# Engineering an antibody against a DUF317 protein

The target is a DUF317 domain-containing protein from Actinomadura bangladeshensis.

Target sequence: MQADRTWVVPQGDPAAVMDAVLRTLAALNWKDVTRQGWTVHARTGSRLAFRLWGAYLAPGRRRFPVRTTVSVASSPSGPAVTMSVAGDEGWYAVRLPIVDRLLAEAATTLHTALENATIHTANDTGY

Starting antibody Fv, numbered sequentially along each chain: VH: DVQLQESGPGLVKPSQSLSLTCTVTGYSITKGGYWNWIRQFPGNELEWMGYIYYDGTTDYNPSLKSRISITRDTSKNQFFLQLNPVTTEDTATYYCARITSRPHGGNYWGQGTLVTVSA VL: DIKMTQSPSLMSASPGEKVTMTCSASSSVSSIYWYQQKPRSSPKPWIYLTSKLASGVPARFSGSGSGTSYSLTISSMEAEDAATYYCQQRWLNSRTFGAGTKLEIK

Backbone model:
């Protein structure tokens, strides 16, 4: 299961957009952040915690394992950001309606934060 | 105040290595930003050479990629340019700079240092 | 690789005159940056993201454009505006400058 989003930052700077992506992932406490050129990989949650408490208990739901790939590309309309979010459950990936909802919630949360941060690079007054 | 200052030899022989240091004061190079090398040729043409990002990752001008290396020493708050080998066409004023897209801050350039490549 | 062509290479203007210089890209870009450089000084950031003035830049300066065609305009020339102006594009790892427009006071 996977959720994809793409948006453009009009009149944005690709370097500033990538910086905003990395800062946003850090602010949302994403882990194992790696950058390869203009692509970033990260993950959050815990496979162990989710296995222990499951999707139907709050400790498990708060620790739902998710991985993301975020890429920045140039386009004439501005930098294009592509976000992919997928479950990071590993070897026990059972498809349940609550897991689909947890993935959708994680994707929406990350998308909203990334879009806000990247759009603001064009309007940011600095400090 | 954030300040950048270039240092290194002003004269280098062809086929040798050019090494420059940028010393940064007033801001940690690991806190944020892109730390760039830019050069200006005697005809005033500017060329972006590459950067080291605050996390230590680098990117280079494709025309220089086979000859350039940008590194840093975070304990001294310095970053470095290595260009090897050089030719007389590498004669230029070399600038280090922190470059952002923000109109109200975060952009700082050094004074520049002239490097002449001559037999 | 995106080549930036600035025109004219040299121009003069009298105090109070409107000044416009251009910067053309060999293929479409999303935004450009302008720098001002005076003799014996490093380039100074002047205009960001096509149209946003850097801190301390007088309001008589403006920038505009899109795609392959961009311009910097001074609504009323002042003596302190005499300098060389460079444009730059920032397309991922292609960060090329124009050759500059030298602006002199008459």
């Amino acid at each position: 299961m996977q959720a994809d989003r793409t948006w453009v930052v009009p009149q944005g700077d690709p370097a500033a957009v990538m910086d905003a992506v990395l800062r946003t992932l850090a602010a949302l406490n994403w882990k194992d952040v790696t950058r390869q050129g203009w692509t970033v990989h990260a993950r959050t949650g815990s496979r162990l915690a989710f296995r222990l408490w499951g999707a139907y208990l709050a400790p498990g739901r708060r620790r739902f394992p998710v991985r993301t790939t975020v890429s920045v590309a140039s386009s004439p309309s501005g930098p294009a950001v592509t976000m992919s979010v997928a479950g990071d459950e590993g070897w026990y990936a059972v498809r349940l309606p609550i897991v689909d909802r947890l993935l959708a919630e994680a994707a929406t949360t990350l998308h909203t934060a990334l879009e806000n941060a990247t759009i603001h690079t064009a309007n940011d007054t600095g400090y | 105040d954030v300040q950048l200052q270039e240092s290194g030899p002003g004269l280098v022989k062809p086929s040798q290595s050019l090494s420059l240091t940028c010393t940064v004061t007033g801001y940690s190079i690991t806190k944020g930003g892109y730390w760039n090398w830019i050069r200006q040729f005697p005809g005033n043409e500017l060329e972006w050479m590459g950067y080291i990002y605050y996390d230590g990752t680098t990117d280079y001008n494709p025309s220089l990629k086979s000859r350039i290396s940008i590194t840093r020493d975070t304990s001294k708050n310095q970053f470095f340019l290595q260009l090897n080998p050089v030719t007389t066409e590498d004669t230029a004023t070399y600038y280090c700079a922190r470059i952002t897209s923000r109109p109200h801050g975060g952009n700082y350039w050094g004074q520049g240092t002239l490097v002449t490549v001559s037999a | 690789d995106i080549k930036m062509t600035q025109s004219p290479s040299l121009m003069s203007a009298s105090p109070g005159e409107k000044v416009t210089m251009t910067c053309s890209a060999s293929s479409s870009v999303s935004s450009i940056y302008w720098y001002q450089q005076k003799p014996r000084s490093s380039p100074k950031p002047w205009i960001y993201l096509t149209s946003k003035l850097a801190s301390g830049v007088p309001a008589r300066f403006s920038g505009s454009g899109s795609g392959t065609s961009y311009s910097l305009t001074i609504s009323s020339m002042e003596a302190e505006d005499a300098a060389t102006y460079y444009c730059q594009q920032r397309w991922l790892n292609s960060r090329t400058f124009g050759a500059g427009t030298k602006l002199e006071i008459k």

All structures and binding effects here are model predictions, so experiments might show something different.

## Around target Asp13 and Asp19

Round 1 combines heavy Y53S with light Y33G. Heavy Tyr53 hydrogen-bonds to the target's Asp19 and rests on its Leu22, while light Tyr33 packs against and hydrogen-bonds to its Asp13. The pair is predicted to impair binding severely. No reliable pose emerges, plausibly because serine and glycine cannot match tyrosine's reach. The starting design remains the template for further mutations.

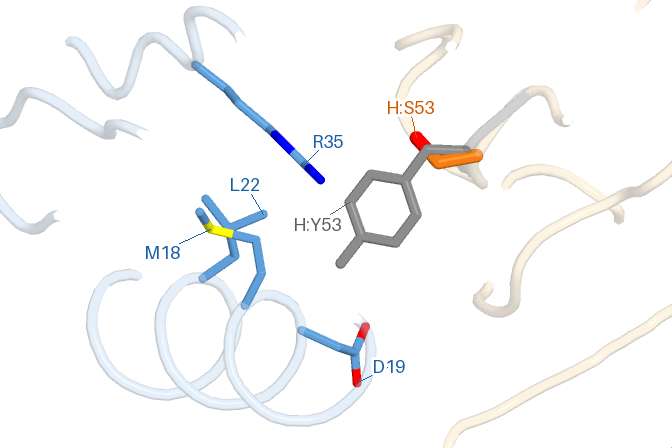
Heavy Y53S, overlaid on the template's pose near Asp19 and Leu22, with the old side chain gray, the new one orange and target residues blue. Only one of the repeated predictions is pictured each time, with dashes for its possible hydrogen bonds; a bond that most other predictions lack is treated as absent in the text.

Round 2 makes heavy S101H and light L92M. Heavy Ser101 lies against target Asp13, and light Leu92 against target Pro14 and Trp38. Predicted binding is greatly impaired, and the complex is poorly defined. Histidine may be too bulky, or methionine may fit less snugly.

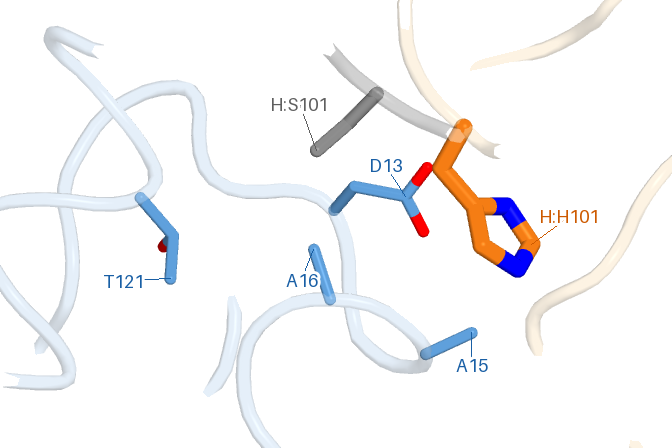
Heavy S101H near target Asp13, Ala15 and Ala16.

Round 3 changes the same serine with heavy S101R and adds heavy P103E, at a proline grazing target Asp124. These mutations are predicted to impair binding sharply, leaving the placement uncertain. Arginine could complement Asp13 but may lack room, and losing proline may loosen CDR-H3.

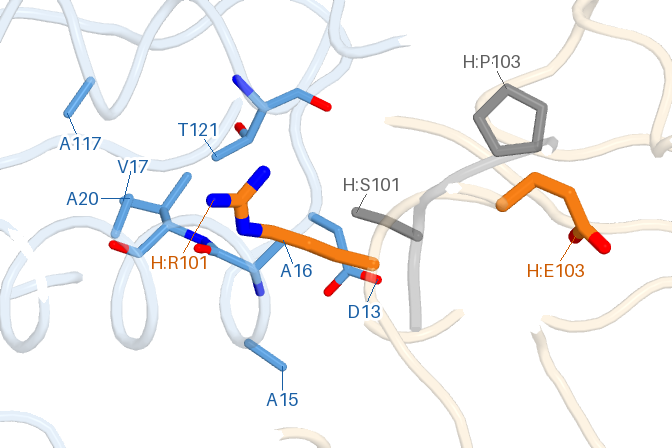
Heavy S101R and P103E, overlaid on the template's pose near target Asp13, Ala16 and Thr121.

In round 4, heavy R102G removes an arginine brushing target Gly126 and Tyr127, while light L92V shortens the leucine on target Pro14 and Trp38. The model predicts badly impaired binding and finds no dependable pose. Glycine may make the loop too flexible, and valine may fall short of its partners.

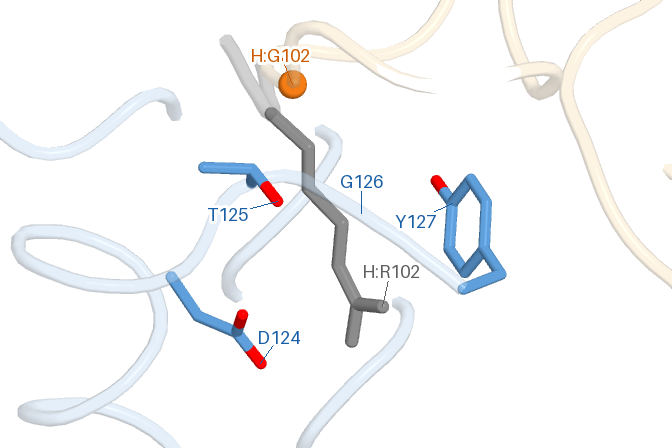
Heavy R102G beside target residues Asp124 to Tyr127.

## The aromatic contacts and their neighbors

Round 5 pairs heavy Y34Q with light W91P. Heavy Tyr34 packs on target Ala15 and hydrogen-bonds to its backbone and to target Arg35; light Trp91 covers target Ser74, Ser75 and Pro76. A large impairment of binding is predicted, without a trustworthy pose. Glutamine may be a poor substitute for the ring, or proline may distort CDR-L3.

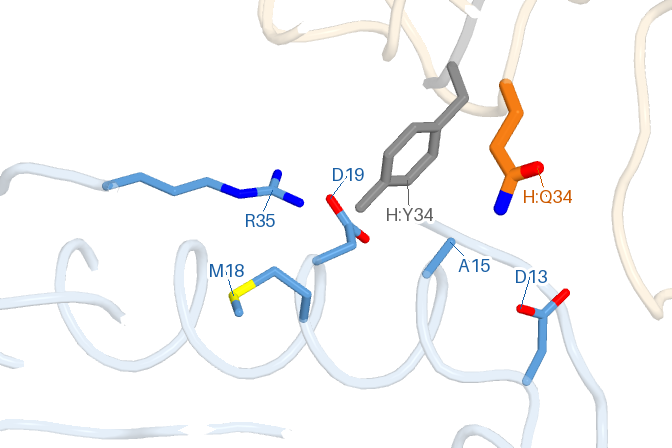
Heavy Y34Q near target Ala15 and Arg35.

Round 6 puts charges in place of the tyrosines facing target Asp19 and Asp13, through heavy Y53E and light Y33K. This is predicted to impair binding greatly, and the docking is unresolved. Lysine could pair with Asp13, but glutamate may repel Asp19, and both rings are gone.

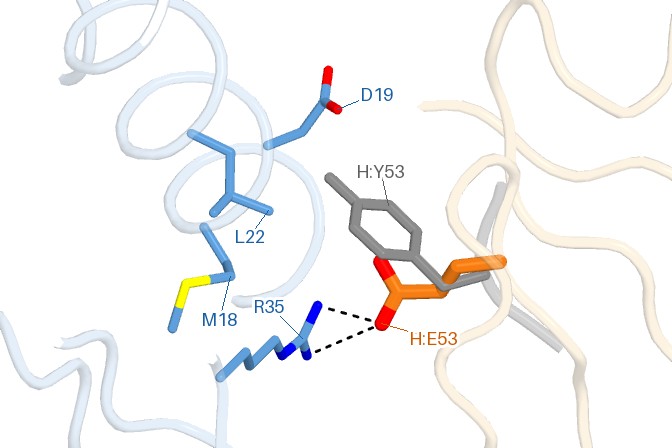
Heavy Y53E near target Asp19, Leu22 and Arg35.

Round 7 applies heavy Y34S and light Y33L to the tyrosines on target Ala15 and Asp13. Binding is predicted to be severely impaired, with no clear arrangement of the partners. Serine is probably too short, and leucine cannot hydrogen-bond to a carboxylate through its side chain.

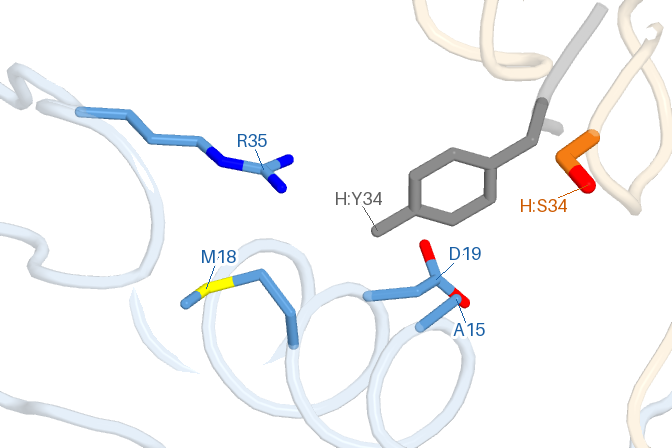
Heavy Y34S near target Ala15 and Arg35.

## The margins of the site

Round 8 introduces heavy Y54W and light S30Y. Heavy Tyr54 skims target Asp19 and Leu22, and light Ser30 lightly meets target Gln11, Gly12 and Ser75 to Pro79. The combination is predicted to impair binding heavily. No convincing complex forms, perhaps because these margins cannot accommodate larger rings.

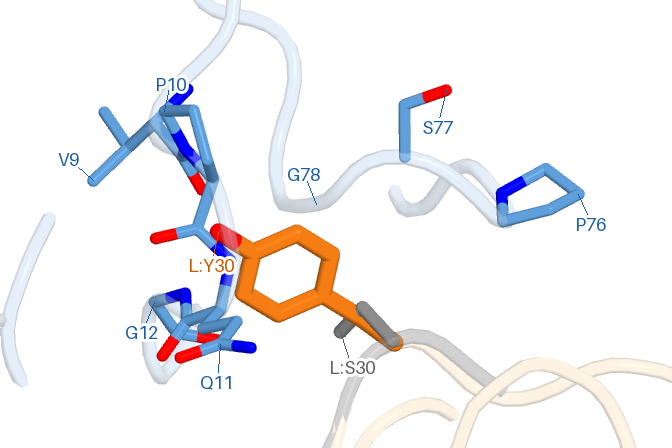
Light S30Y, overlaid on the template's pose near target Gln11, Gly12 and Pro76.

Round 9 makes light S31P and L49I. Light Ser31 touches target Gln11, and light Leu49 sits against target Gly12 and Ala122. Predicted binding is strongly impaired and the pose is unreliable. Proline restricts the backbone and isoleucine branches close to it, so either could upset the local fit.

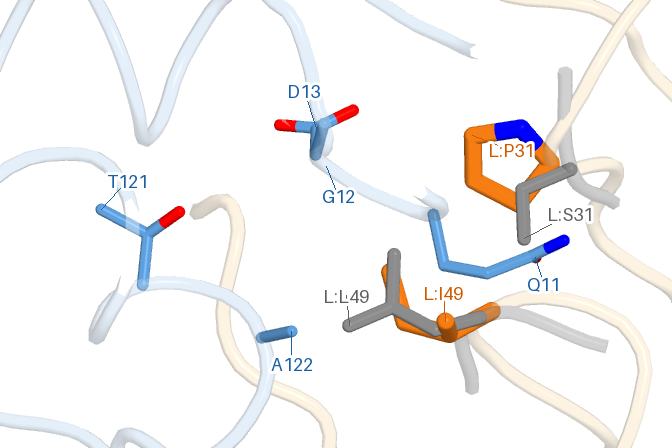
Light S31P and L49I near target Gln11, Gly12 and Ala122.

Round 10 combines heavy G32F and Y54G. Heavy Gly32 only grazes target Arg23, as heavy Tyr54 does target Asp19 and Leu22. Together they are predicted to improve binding greatly, and the variant becomes the template. Heavy Phe32 packs against target Leu22 and Arg23, while heavy Gly54 makes no lasting contact. The ring probably buries nonpolar helix surface, perhaps helped by the space glycine frees. Elsewhere, light Ser31 gains a hydrogen bond to the target's Gln11 backbone, while light Tyr33 and Lys52 lose theirs to target Asp13 and Ala122.

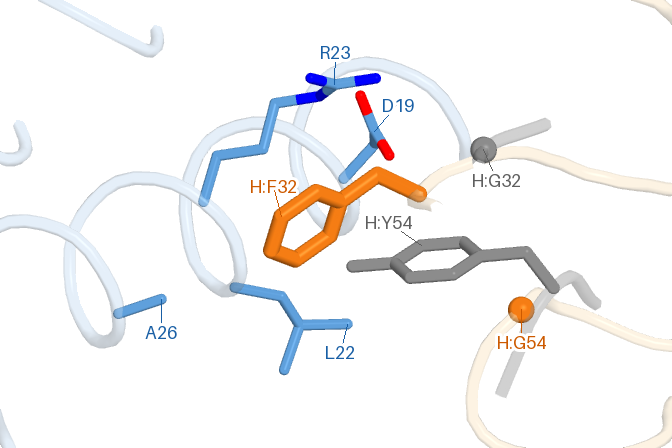
Heavy G32F and Y54G near target Asp19, Leu22 and Arg23.

Round 11 replaces that phenylalanine through heavy F32L and adds heavy D59Q, where aspartate hydrogen-bonds to target Trp38. The pair is predicted to impair binding, so the template stands. Heavy Leu32 keeps both packing partners and bonds to target Arg23 through its own backbone, but heavy Gln59 merely brushes target Gly37 and Trp38. The smaller nonpolar surface or the lost Trp38 bond could be responsible.

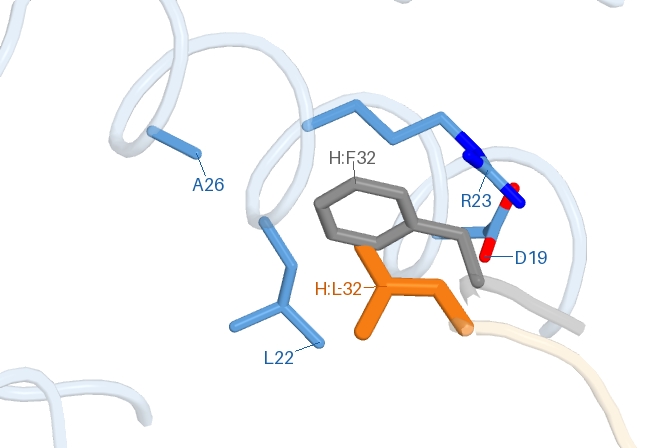
Heavy F32L near target Leu22, Arg23 and Ala26.

## CDR-H2 and the light-chain loops

Round 12 makes heavy T57H, where threonine leans on target Arg35, and light W91G, where tryptophan covers target Ser74 to Pro76. This is predicted to improve binding and provides the next template. Heavy His57 stays against Arg35, light Gly91 scarcely touches target Pro14, and light Leu92 picks up target Ser74. Several contacts disappear, including heavy Tyr34's bond to Arg35, so the contacts alone do not explain the gain.

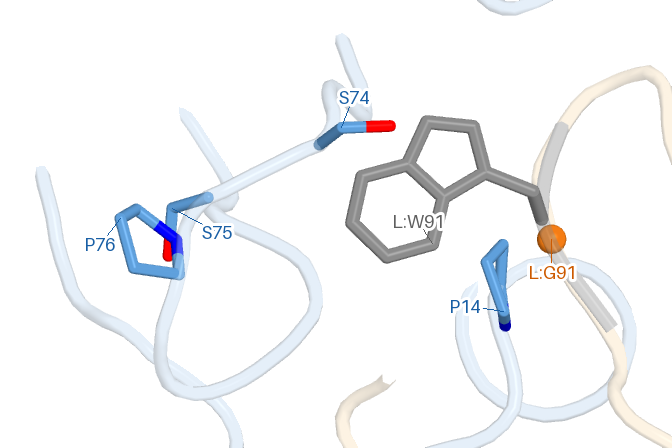
Light W91G near target Pro14 and Ser74 to Pro76.

Round 13 pairs light S31T with R90V. Light Ser31 packs on target Gln11 and bonds to its backbone; light Arg90 packs on and forms a salt bridge with target Asp13. The mutations are predicted to improve binding, and both enter the template. Light Thr31 keeps the serine's contacts and also reaches Asp13, where light Val90 packs without a salt bridge. Heavy Tyr27, Arg98 and Thr100 gain contacts with target Gly126 or Tyr127. The added packing may outweigh the lost charge pair.

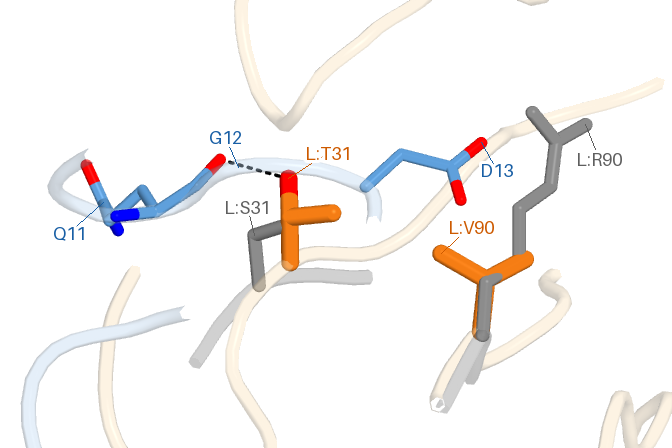
Light S31T and R90V near target Gln11, Gly12 and Asp13.

Round 14 introduces heavy D55L and light L92E. Heavy Asp55 forms a salt bridge with target Arg35, and light Leu92 nestles against target Pro14, Trp38, Val72 and Ala73. The model predicts severely impaired binding, with no credible pose, and the template is kept. Both changes look mismatched: one removes a complementary charge, and the other brings charge to a nonpolar patch.

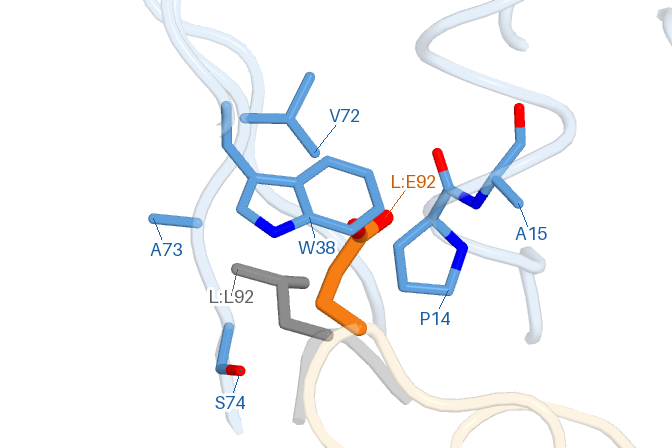
Light L92E, overlaid on the template's pose near target Pro14, Trp38 and Val72.

Round 15 makes heavy Y53D and G105N. Heavy Tyr53 engages target Asp19 and Leu22, and heavy Gly105 shares a backbone-to-backbone hydrogen bond with target Gly126. Binding is predicted to be greatly impaired, so neither is retained. Heavy Asp53 only skims target Arg35, heavy Asn105 has no stable contact, and heavy Asp55 loses its salt bridge. Repulsion from Asp19 and the loss of both original contacts probably contribute.

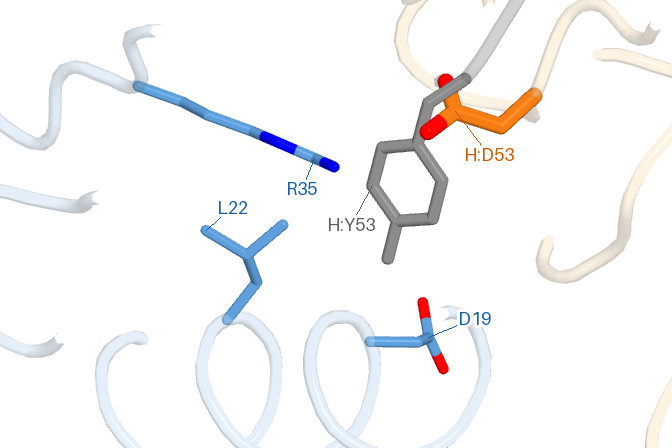
Heavy Y53D near target Asp19, Leu22 and Arg35.

Round 16 combines heavy D55N, at the salt bridge to target Arg35, with light S30N, where serine bonds to the target's Gly12 backbone. These are predicted to impair binding sharply and are dropped. Heavy Asn55 just grazes target Leu22, while light Asn30 bonds to the target's Gly78 backbone instead. Heavy Arg102 also loses a salt bridge to target Asp19. Neutralizing the aspartate or redirecting CDR-L1 may shift the whole interface.

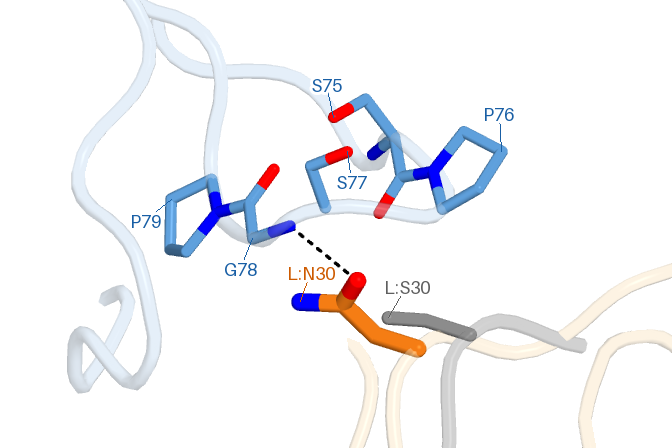
Light S30N near target Ser75 to Pro79, with the template overlaid on the variant's pose.

## The interface as a whole

The best design is the round 13 template, carrying heavy G32F, Y54G and T57H and light S31T, R90V and W91G. Its interface is modelled with confidence, and it is predicted to improve binding greatly over the start.

Final sequence: VH: DVQLQESGPGLVKPSQSLSLTCTVTGYSITKFGYWNWIRQFPGNELEWMGYIYGDGHTDYNPSLKSRISITRDTSKNQFFLQLNPVTTEDTATYYCARITSRPHGGNYWGQGTLVTVSA VL: DIKMTQSPSLMSASPGEKVTMTCSASSSVSTIYWYQQKPRSSPKPWIYLTSKLASGVPARFSGSGSGTSYSLTISSMEAEDAATYYCQQVGLNSRTFGAGTKLEIK

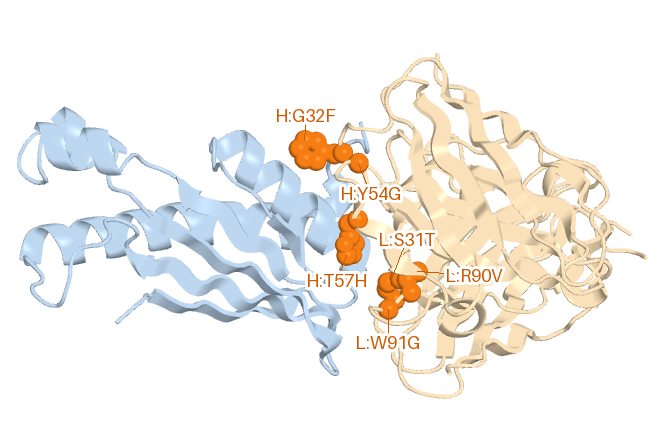
The final complex, with the target pale blue, the antibody pale orange and side chains that differ from the start as orange spheres.

Because mutations come in pairs, preferences at single positions remain inferences. Along the target's helix from Ala15 to Ala26, the predictions favor aromatic side chains: phenylalanine at heavy 32 and hydrogen-bonding tyrosines at heavy 34 and 53. They favor an acid at heavy 55 opposite target Arg35, and leucine at light 92 on the nonpolar patch around target Trp38. Target Asp13 is met by light Tyr33, Thr31, Val90 and Arg95 and a small heavy Ser101. Heavy Arg102 pairs with target Asp19, while heavy Gly105 holds the backbone of target Gly126.

Glycine is acceptable at heavy 54 and light 91. The predictions argue against acids at heavy 53 or light 92, neutral residues at heavy 55, added bulk at heavy 101 or light 30, and prolines at light 31 or 91.